Biochemist: The target is the transcription regulator TrmB N-terminal domain-containing protein from unclassified Candidatus Bathyarchaeota: MLYVKRGSGFCMPLSKFEALVLMALAREGPLTITGIRRHTGISPSAVYTAVRGLRVKGLVVEEQEKEFPFRRFITATEKGLKVAGLLRDVEKLLQGG

The starting antibody Fv, with heavy and light chains each numbered sequentially, is: VH: EVQLVQSGPELKKPGASVKVSCKASGYTLTSHLINWVRQAPGQGLEWMGWILIYDGDPTYADDFKGRFVFSLDTSVSTAYLQISSLKAEDTAVYYCERITEYNNWGQGTLVTVSS VL: DIQVTQSPSSLSASVGDRVTITCITSTDINVVRNWYQQKPGKVPKLLISGFSNLQPGVPSRFSGSGSGTDFTLTISSLQPEDVATYYCLQRRVLTSTFGQGTKVEIK

This is the structural model for those sequences.
């Protein structure tokens, strides 16, 4: 039997949770981890993991406030906003719209 | 579609206070960021800060820490800008803006402070 | 402590001319860069968000570009309806800063 060796197989560019978090940030602007949880409904550990993955990909950045209460905010980068727009277009096409 | 409708123009004397409202329609206010922007007559746009709707906690630009207070009432989908101890230099158009990819602006509220 | 310097402060050009407006920032930290158009007596309108994302309904003669601390708005062929004041905005996670504005007029 001829077995075709897997080269670089197709890999999904973002995980499900990464996509959910990125879309929430694109829609809402800067959010804390708590805000991301509220908009996505996913667990704190899943949000943390997704944010880390997005940051490694250059799709989000974070910054801590200089003054009390020192909240840590996460927002989409310019690249992140572009990726979110493309994902939204894919979603619309799949819904027949 | 989100629409932002602001309260009407205000004429005030120095030392008074004013409260500008910005009512959102189309979605509940709790899912949106509201940006406040000032434009003095003949001048450019100045970012004043923003408020996180679900937290109710504001962030102010350095020049607007003090007499300027952002607040919200989620039960009526309305954000507020209150300015205390009004000065003549507070005369400006004040805009609310929804910070999203759609970037919707209110129509502006003229506040005039004169003797 | 972000500073944004927009140039020129005003310009006058003929219909069909290529127009370039530049904003320079004091830092190149990861930011969102927007361009706004404000016609006389109107509210500001977002033209370009993020890295060169043209908003729906904005003519293709408008484009944005940039790298590092510099970013530009280009109108490839100026039209009479483009008479307006143009503002850049640099937004970091927690702060935003508008440029001073560029008034564009037709000769």
């Amino acid at each position: 039997m001829l077995y075709v060796k897997r080269g670089s197989g197709f890999c999904m560019p973002l995980s499900k949770f990464e996509a959910l978090v990125l879309m929430a940030l694109a829609r809402e602007g800067p959010l804390t981890i708590t805000g991301i949880r509220r908009h996505t409904g996913i667990s704190p550990s899943a949000v943390y993991t997704a944010v880390r993955g997005l940051r490694v990909k250059g799709l989000v950045v974070e910054e801590q406030e200089k003054e009390f209460p020192f909240r840590r905010f996460i927002t989409a980068t310019e690249k992140g906003l572009k990726v979110a727009g493309l994902l939204r277009d894919v979603e619309k096409l799949l819904q027949g719209g | 579609e989100v629409q932002l409708v602001q309260s009407g123009p205000e004429l005030k004397k120095p030392g008074a206070s004013v409260k500008v409202s910005c009512k959102a329609s189309g979605y509940t206010l709790t899912s949106h960021l509201i940006n406040w922007v000032r434009q003095a007559p003949g001048q450019g746009l100045e970012w004043m800060g923003w408020i996180l709707i679900y937290d109710g906690d504001p962030t102010y630009a350095d020049d607007f820490k003090g007499r300027f207070v952002f607040s919200l009432d989620t039960s009526v989908s309305t954000a507020y800008l209150q300015i205390s101890s009004l000065k003549a230099e507070d005369t400006a158009v004040y805009y609310c803006e929804r910070i999203t990819e759609y970037n919707n602006w209110g129509q502006g509220t003229l506040v005039t402070v004169s003797s | 402590d972000i500073q944004v310097t927009q140039s020129p402060s005003s310009l006058s050009a003929s219909v069909g001319d290529r127009v370039t407006i530049t904003c320079i920032t004091s830092t190149d930290i990861n930011v969102v860069r927007n361009w706004y158009q404000q016609k006389p007596g109107k509210v500001p309108k977002l033209l370009i968000s993020g890295f060169s994302n043209l908003q729906p309904g904005v003519p293709s003669r408008f484009s944005g570009s940039g790298s590092g601390t510099d970013f530009t708005l280009t109108i490839s062929s100026l039209q009479p309806e483009d008479v307006a004041t143009y503002y850049c905005l640099q937004r970091r996670v927690l702060t935003s800063t508008f440029g001073q504005g560029t008034k564009v007029e037709i000769k």

Structural biologist: Every structure here, and every gain, loss or tie, is computed rather than measured.

Biochemist: Heavy D57 contacts target R71, light G50 grazes target E78, and light L94, in CDR-L3, lies against target E63, E65 and F73. Is binding better after heavy D57N/light G50T/light L94W, or not?

Structural biologist: Not. It's predicted to be worse. The binder has no reliable placement, so contacts can't explain why.

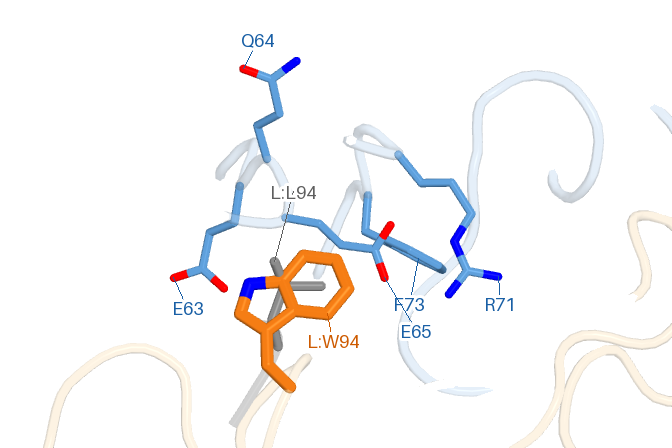
Light L94W near target E63, E65 and F73, with the old side chain gray, the new orange and target residues blue. Dashes in these pictures mark polar contacts in a single prediction; the text counts only contacts that most of the models share.

Biochemist: Heavy L33, in CDR-H1, touches target P30, heavy T59 brushes target E65, and light R92 pairs with target E63. Does heavy L33R/heavy T59L/light R92K reduce the hold?

Structural biologist: No, the predicted hold becomes firmer, and this becomes the template. Heavy R33 keeps P30, and heavy L59 settles against E65, while light K92 loses the salt bridge. Added packing and new backbone hydrogen bonds to target H39 and R71 may outweigh that loss.

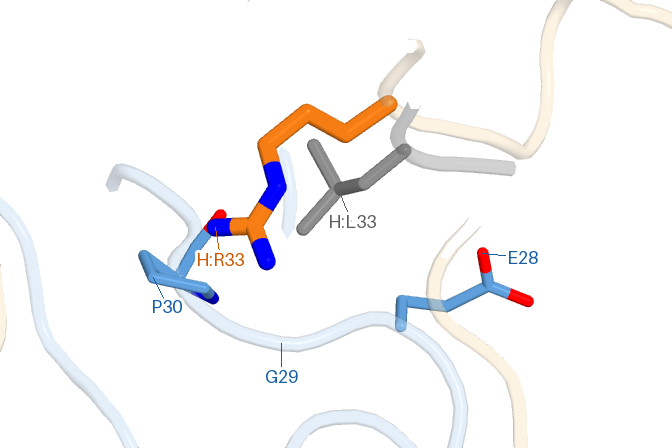
Heavy L33R beside target E28, G29 and P30.

Biochemist: Heavy D55 grazes target R71, light S52 has no steady partner, and light V93 covers target strand residues V61, E62, E63, F73 and T75. Would heavy D55E/light S52T/light V93P bind any differently from the template?

Structural biologist: Yes, more weakly, by prediction. Light P93 misses F73, heavy E55 only skims target G35 and R38, and light T52 stays unengaged. Reduced packing may contribute, but no single mutation is isolated.

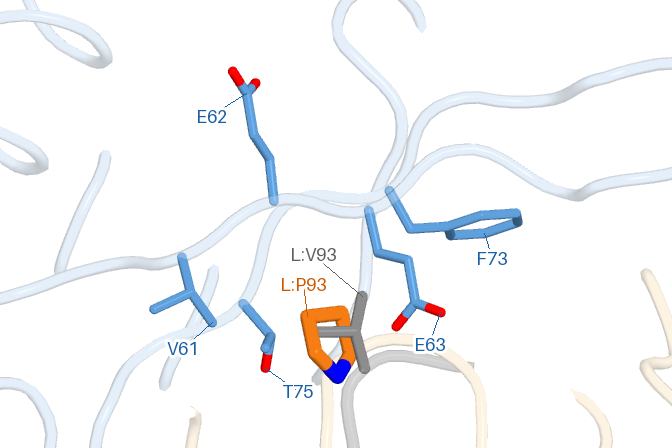
Light V93P against target V61, E62, E63, F73 and T75.

Biochemist: Heavy R33 rests on target P30, heavy D55 brushes target R71, and heavy I99 skims target R27 and E28. Describe the change in predicted affinity from heavy R33Q/D55M/I99V.

Structural biologist: It falls. Heavy Q33 hydrogen-bonds to P30's backbone, but heavy V99 remains peripheral and heavy M55 finds no partner. Heavy D57 and P58 lose their backbone hydrogen bonds to R71, a plausible cost.

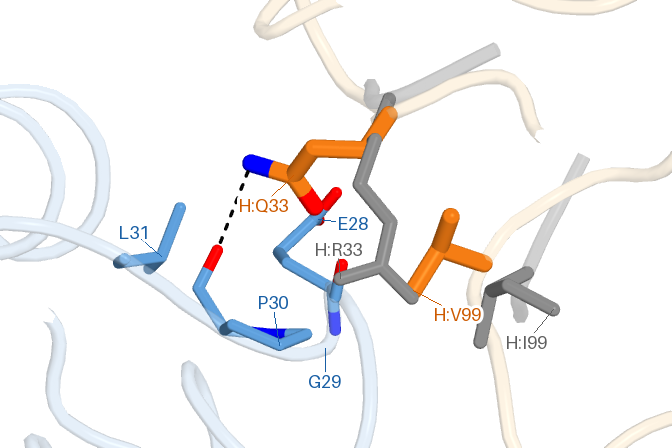
Heavy R33Q/I99V near target E28, G29, P30 and L31.

Biochemist: Heavy Y54 covers target L31, G35, R38 and H39. Light R33 forms a salt bridge with target E78, which light G50 grazes. Is heavy Y54S/light R33G/light G50K likely to hurt the interaction?

Structural biologist: Yes, it likely hurts it badly. No dependable pose emerges. Removing both an aromatic surface and a charge pair could be responsible.

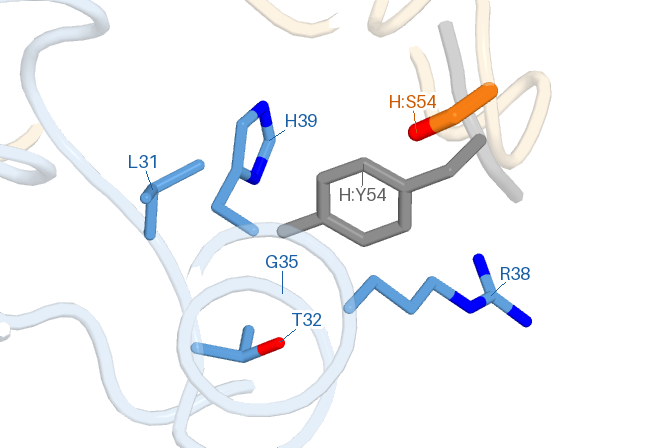
Heavy Y54S, laid onto the earlier pose, near target L31, G35, R38 and H39.

Biochemist: Heavy S31 and D57 make backbone hydrogen bonds to target H39 and R71 respectively, and heavy E101 pairs with target R88. Does heavy S31D/D57K/E101L weaken or strengthen the grip?

Structural biologist: It's predicted to strengthen it, giving a new template. Heavy D31 forms a salt bridge with target R38, heavy K57 adds target P69, and heavy L101 meets target R27. Heavy D55 now pairs with R71, so matching acids to arginines probably helps.

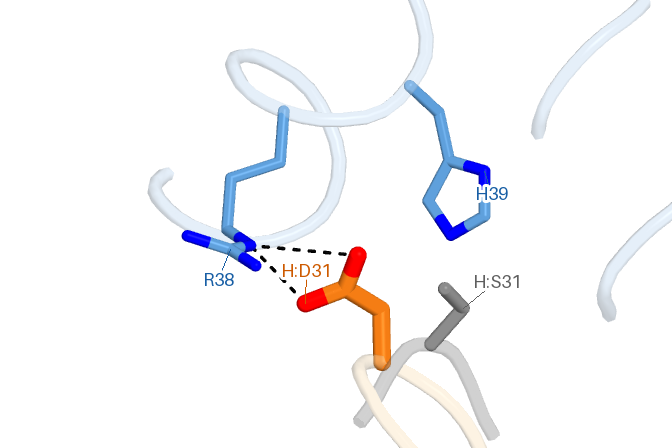
Heavy S31D by target R38 and H39, with the old binder laid onto the new pose.

Biochemist: Heavy L59 touches target E65, light N30 target V61, and light V93 target E63, F73 and T75. Is binding better after heavy L59F/light N30F/light V93I?

Structural biologist: No, the prediction is worse. Both phenylalanines only graze their partners, and light I93 trades T75 for V61 and E62. The extra bulk apparently fits poorly.

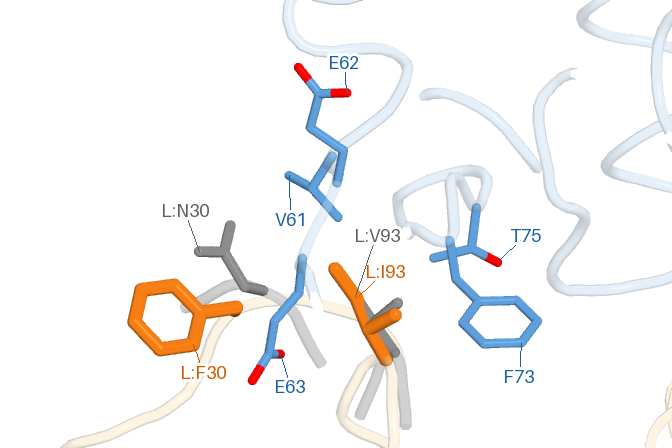
Light V93I/N30F near target V61, E63, F73 and T75.

Biochemist: In CDR-H2, heavy W50 lies against target R71 and F73, and heavy P58 skims R71. Light L94 contacts target E63, E65 and F73. Does heavy W50F/heavy P58W/light L94S loosen the hold?

Structural biologist: Yes, the predicted hold is greatly reduced, with no trustworthy placement. Shrinking two hydrophobic neighbors of F73 may be the cause.

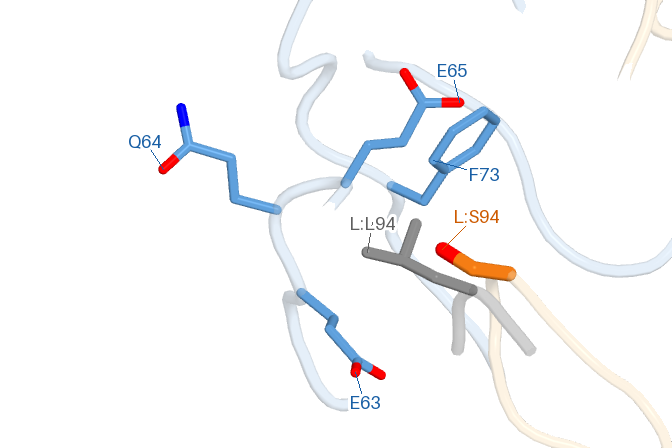
Light L94S near target E63, Q64, E65 and F73.

Biochemist: Heavy W50 and light V93 flank target F73, and heavy D55 pairs with target R71. Would heavy W50E/heavy D55E/light V93Y bind any differently?

Structural biologist: Yes, far more weakly in the model. Heavy E55 keeps the salt bridge, but heavy E50 disengages and light Y93 retains only target E63. Again, F73 seems to need its nonpolar cover.

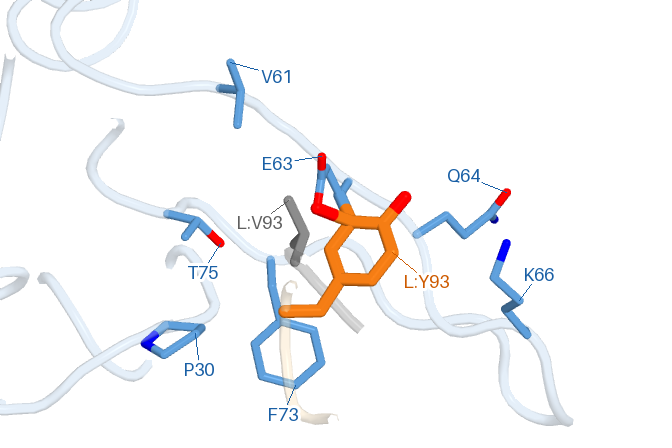
Light V93Y among target V61, E63, F73 and T75.

Biochemist: Heavy D55 pairs with target R71, heavy L101 in CDR-H3 meets target R27, and light F51 in CDR-L2 leans on target E78. What does heavy D55T/heavy L101G/light F51A do to predicted affinity?

Structural biologist: It falls sharply. Heavy T55 and light A51 merely brush their partners, and heavy G101 makes just a backbone hydrogen bond to target A26. Losing charge and packing together is probably costly.

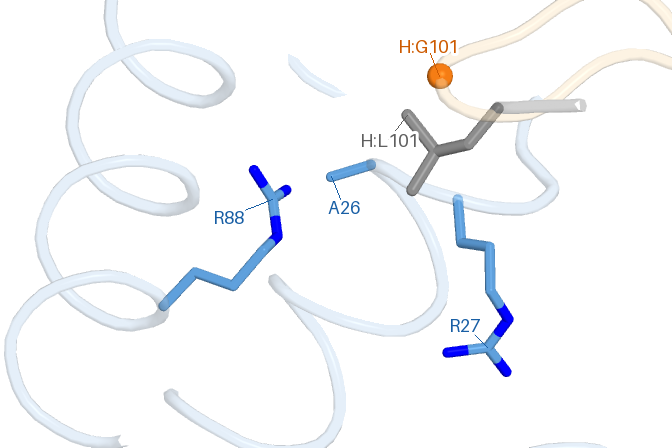
Heavy L101G near target A26, R27 and R88.

Biochemist: Heavy Y54 touches target T34 and R38, light F51 target E78, and light V93 target E63, F73 and T75. Is heavy Y54E/light F51G/light V93P likely to hurt?

Structural biologist: No, it should actually help, and it becomes the template. Light G51 makes a backbone hydrogen bond to E78, and light P93 adds V61 and E62, this time keeping F73. Heavy E54 makes only glancing contact. Proline appeared in a losing design too, so its value may depend on accompanying mutations.

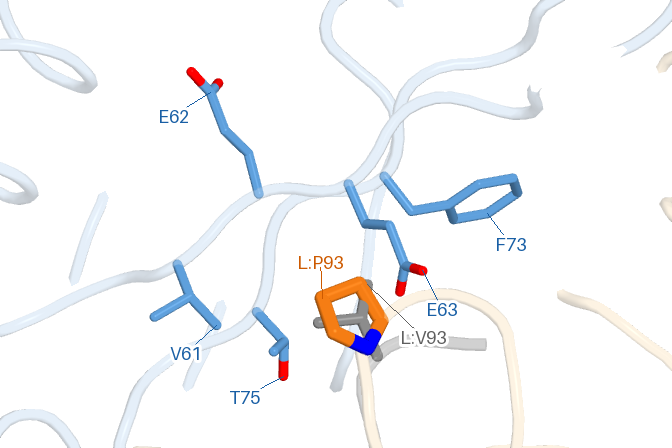
Light V93P against target V61, E62, E63, F73 and T75.

Biochemist: Heavy R33 now touches target F73, heavy L101 target A26 and G29, and light P93 the target strands. Does heavy R33L/heavy L101R/light P93V weaken or strengthen the grip?

Structural biologist: It weakens the predicted grip greatly. Heavy L33 shifts to target P30, light V93 loses target E62, and heavy R101 sits close to target R88, where like charges may repel.

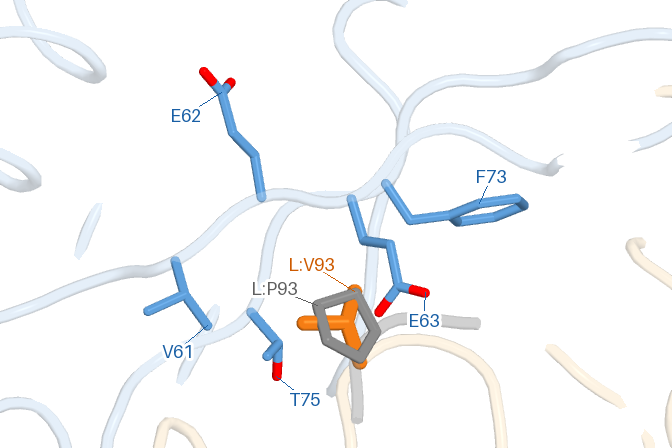
Light P93V beside target V61, E62, E63, F73 and T75.

Biochemist: Heavy D31 pairs with target R38 and hydrogen-bonds to target H39, heavy D55 pairs with target R71, and light P93 spans the strands. Is binding better after heavy D31S/heavy D55T/light P93V?

Structural biologist: No, it's computed to be far worse. Heavy S31 disengages, heavy T55 offers R71 only a hydrogen bond, and light V93 loses target V61 and E62. The missing salt bridges probably matter.

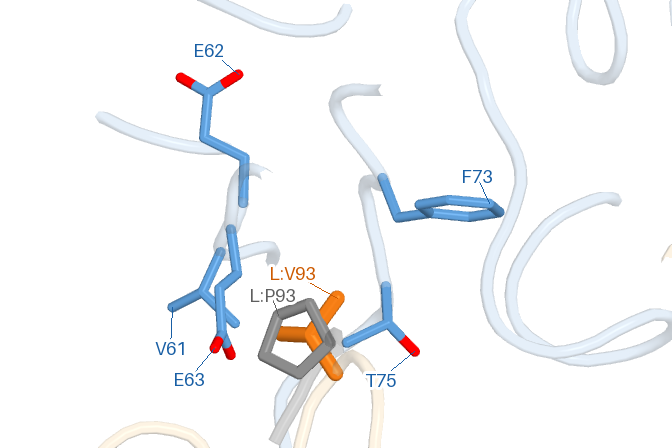
Light P93V with target V61, E62, E63, F73 and T75.

Biochemist: Heavy Y102 grazes target R27, light N53 grazes target L81, and light K92 now pairs with target E63. Does heavy Y102F/light N53G/light K92T reduce the hold?

Structural biologist: No, the predicted hold is essentially unaffected, and the template stays. Heavy F102 still grazes R27, light G53 loses contact, and light T92 hydrogen-bonds to E63, suggesting that charge there is dispensable.

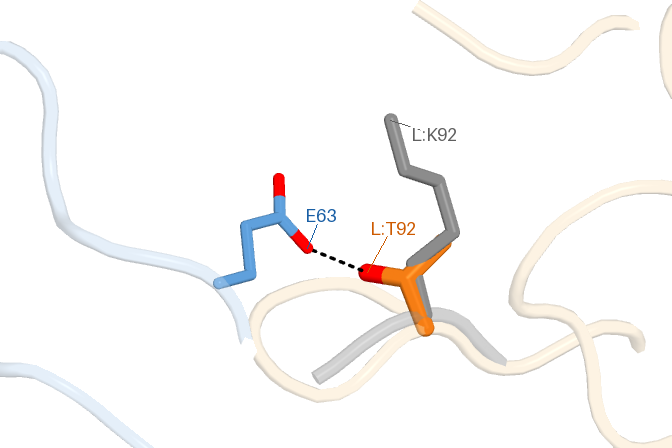
Light K92T beside target E63.

Biochemist: Heavy D31 engages target R38 and H39, heavy R33 touches target F73, and light G51 hydrogen-bonds to target E78. Would heavy D31Y/heavy R33G/light G51I bind any differently?

Structural biologist: Yes, much more weakly, as modelled. Heavy Y31 and light I51 replace polar bonds with simple packing, and heavy G33 touches nothing steadily. New contacts with target E28 apparently can't compensate.

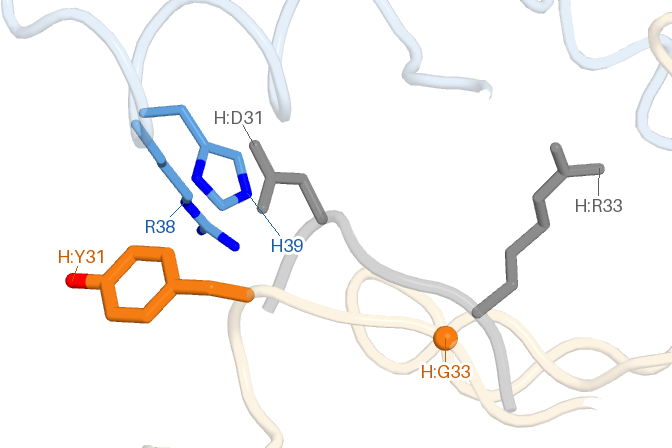
Heavy D31Y/R33G with target R38 and H39, the old binder laid onto the new pose.

Biochemist: Heavy L29 skims target E28, heavy E54 skims target T32, T34 and R38, and heavy D55 pairs with target R71. How does predicted affinity change with heavy L29F/E54D/D55T?

Structural biologist: It falls. Heavy F29 disengages, while heavy D54 pairs with both R38 and R71, and heavy T55 rests against R71. But heavy W50, K57 and P58 lose their R71 contacts, perhaps outweighing the new salt bridges.

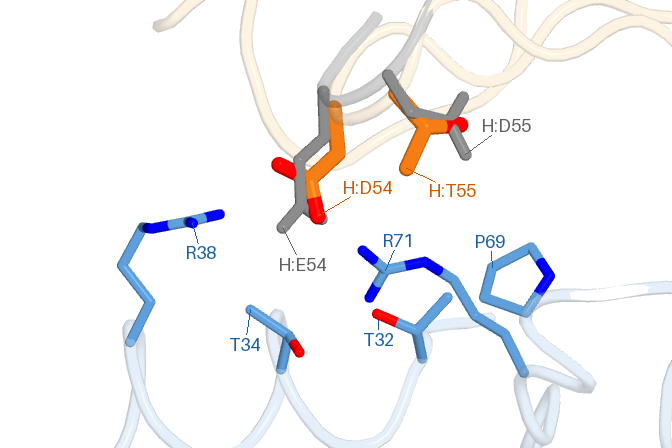
Heavy E54D/D55T near target T34, R38 and R71.

Biochemist: Which design is best overall?

Structural biologist: The template carrying heavy S31D/L33R/Y54E/D57K/T59L/E101L and light F51G/R92K/V93P. It is predicted to bind far better than the start, with a moderately confident interface: VH: EVQLVQSGPELKKPGASVKVSCKASGYTLTDHRINWVRQAPGQGLEWMGWILIEDGKPLYADDFKGRFVFSLDTSVSTAYLQISSLKAEDTAVYYCERITLYNNWGQGTLVTVSS VL: DIQVTQSPSSLSASVGDRVTITCITSTDINVVRNWYQQKPGKVPKLLISGGSNLQPGVPSRFSGSGSGTDFTLTISSLQPEDVATYYCLQRKPLTSTFGQGTKVEIK

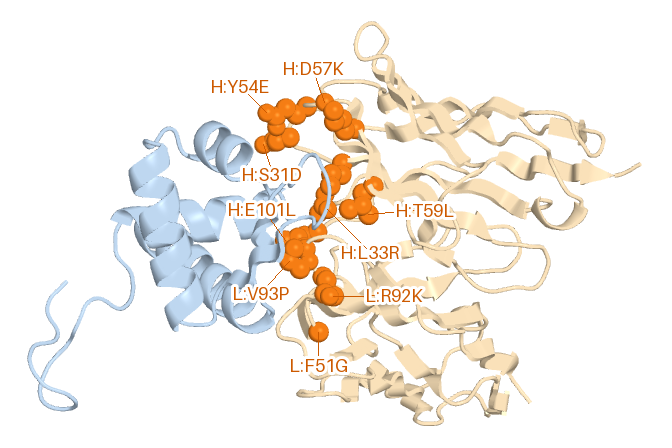
The final complex, with the target pale blue, the binder pale orange and mutated side chains as orange spheres.

Biochemist: What does this target want from a binder?

Structural biologist: The predictions favor enclosing target F73 and its neighboring strand with heavy W50 and L52, a compact light P93 and light L94. They favor aspartates at heavy 31 and 55 facing target R38 and R71, with heavy K57 and P58 holding R71 through backbone hydrogen bonds. Light R33 and G51 suit target E78, and leucine suits heavy 59 and 101, while light 92 seems tolerant.

They disfavor stripping F73's cover, enlarging light 93, removing those aspartates or placing positive charge near target R88. Because the mutations always come in groups, each preference remains an inference.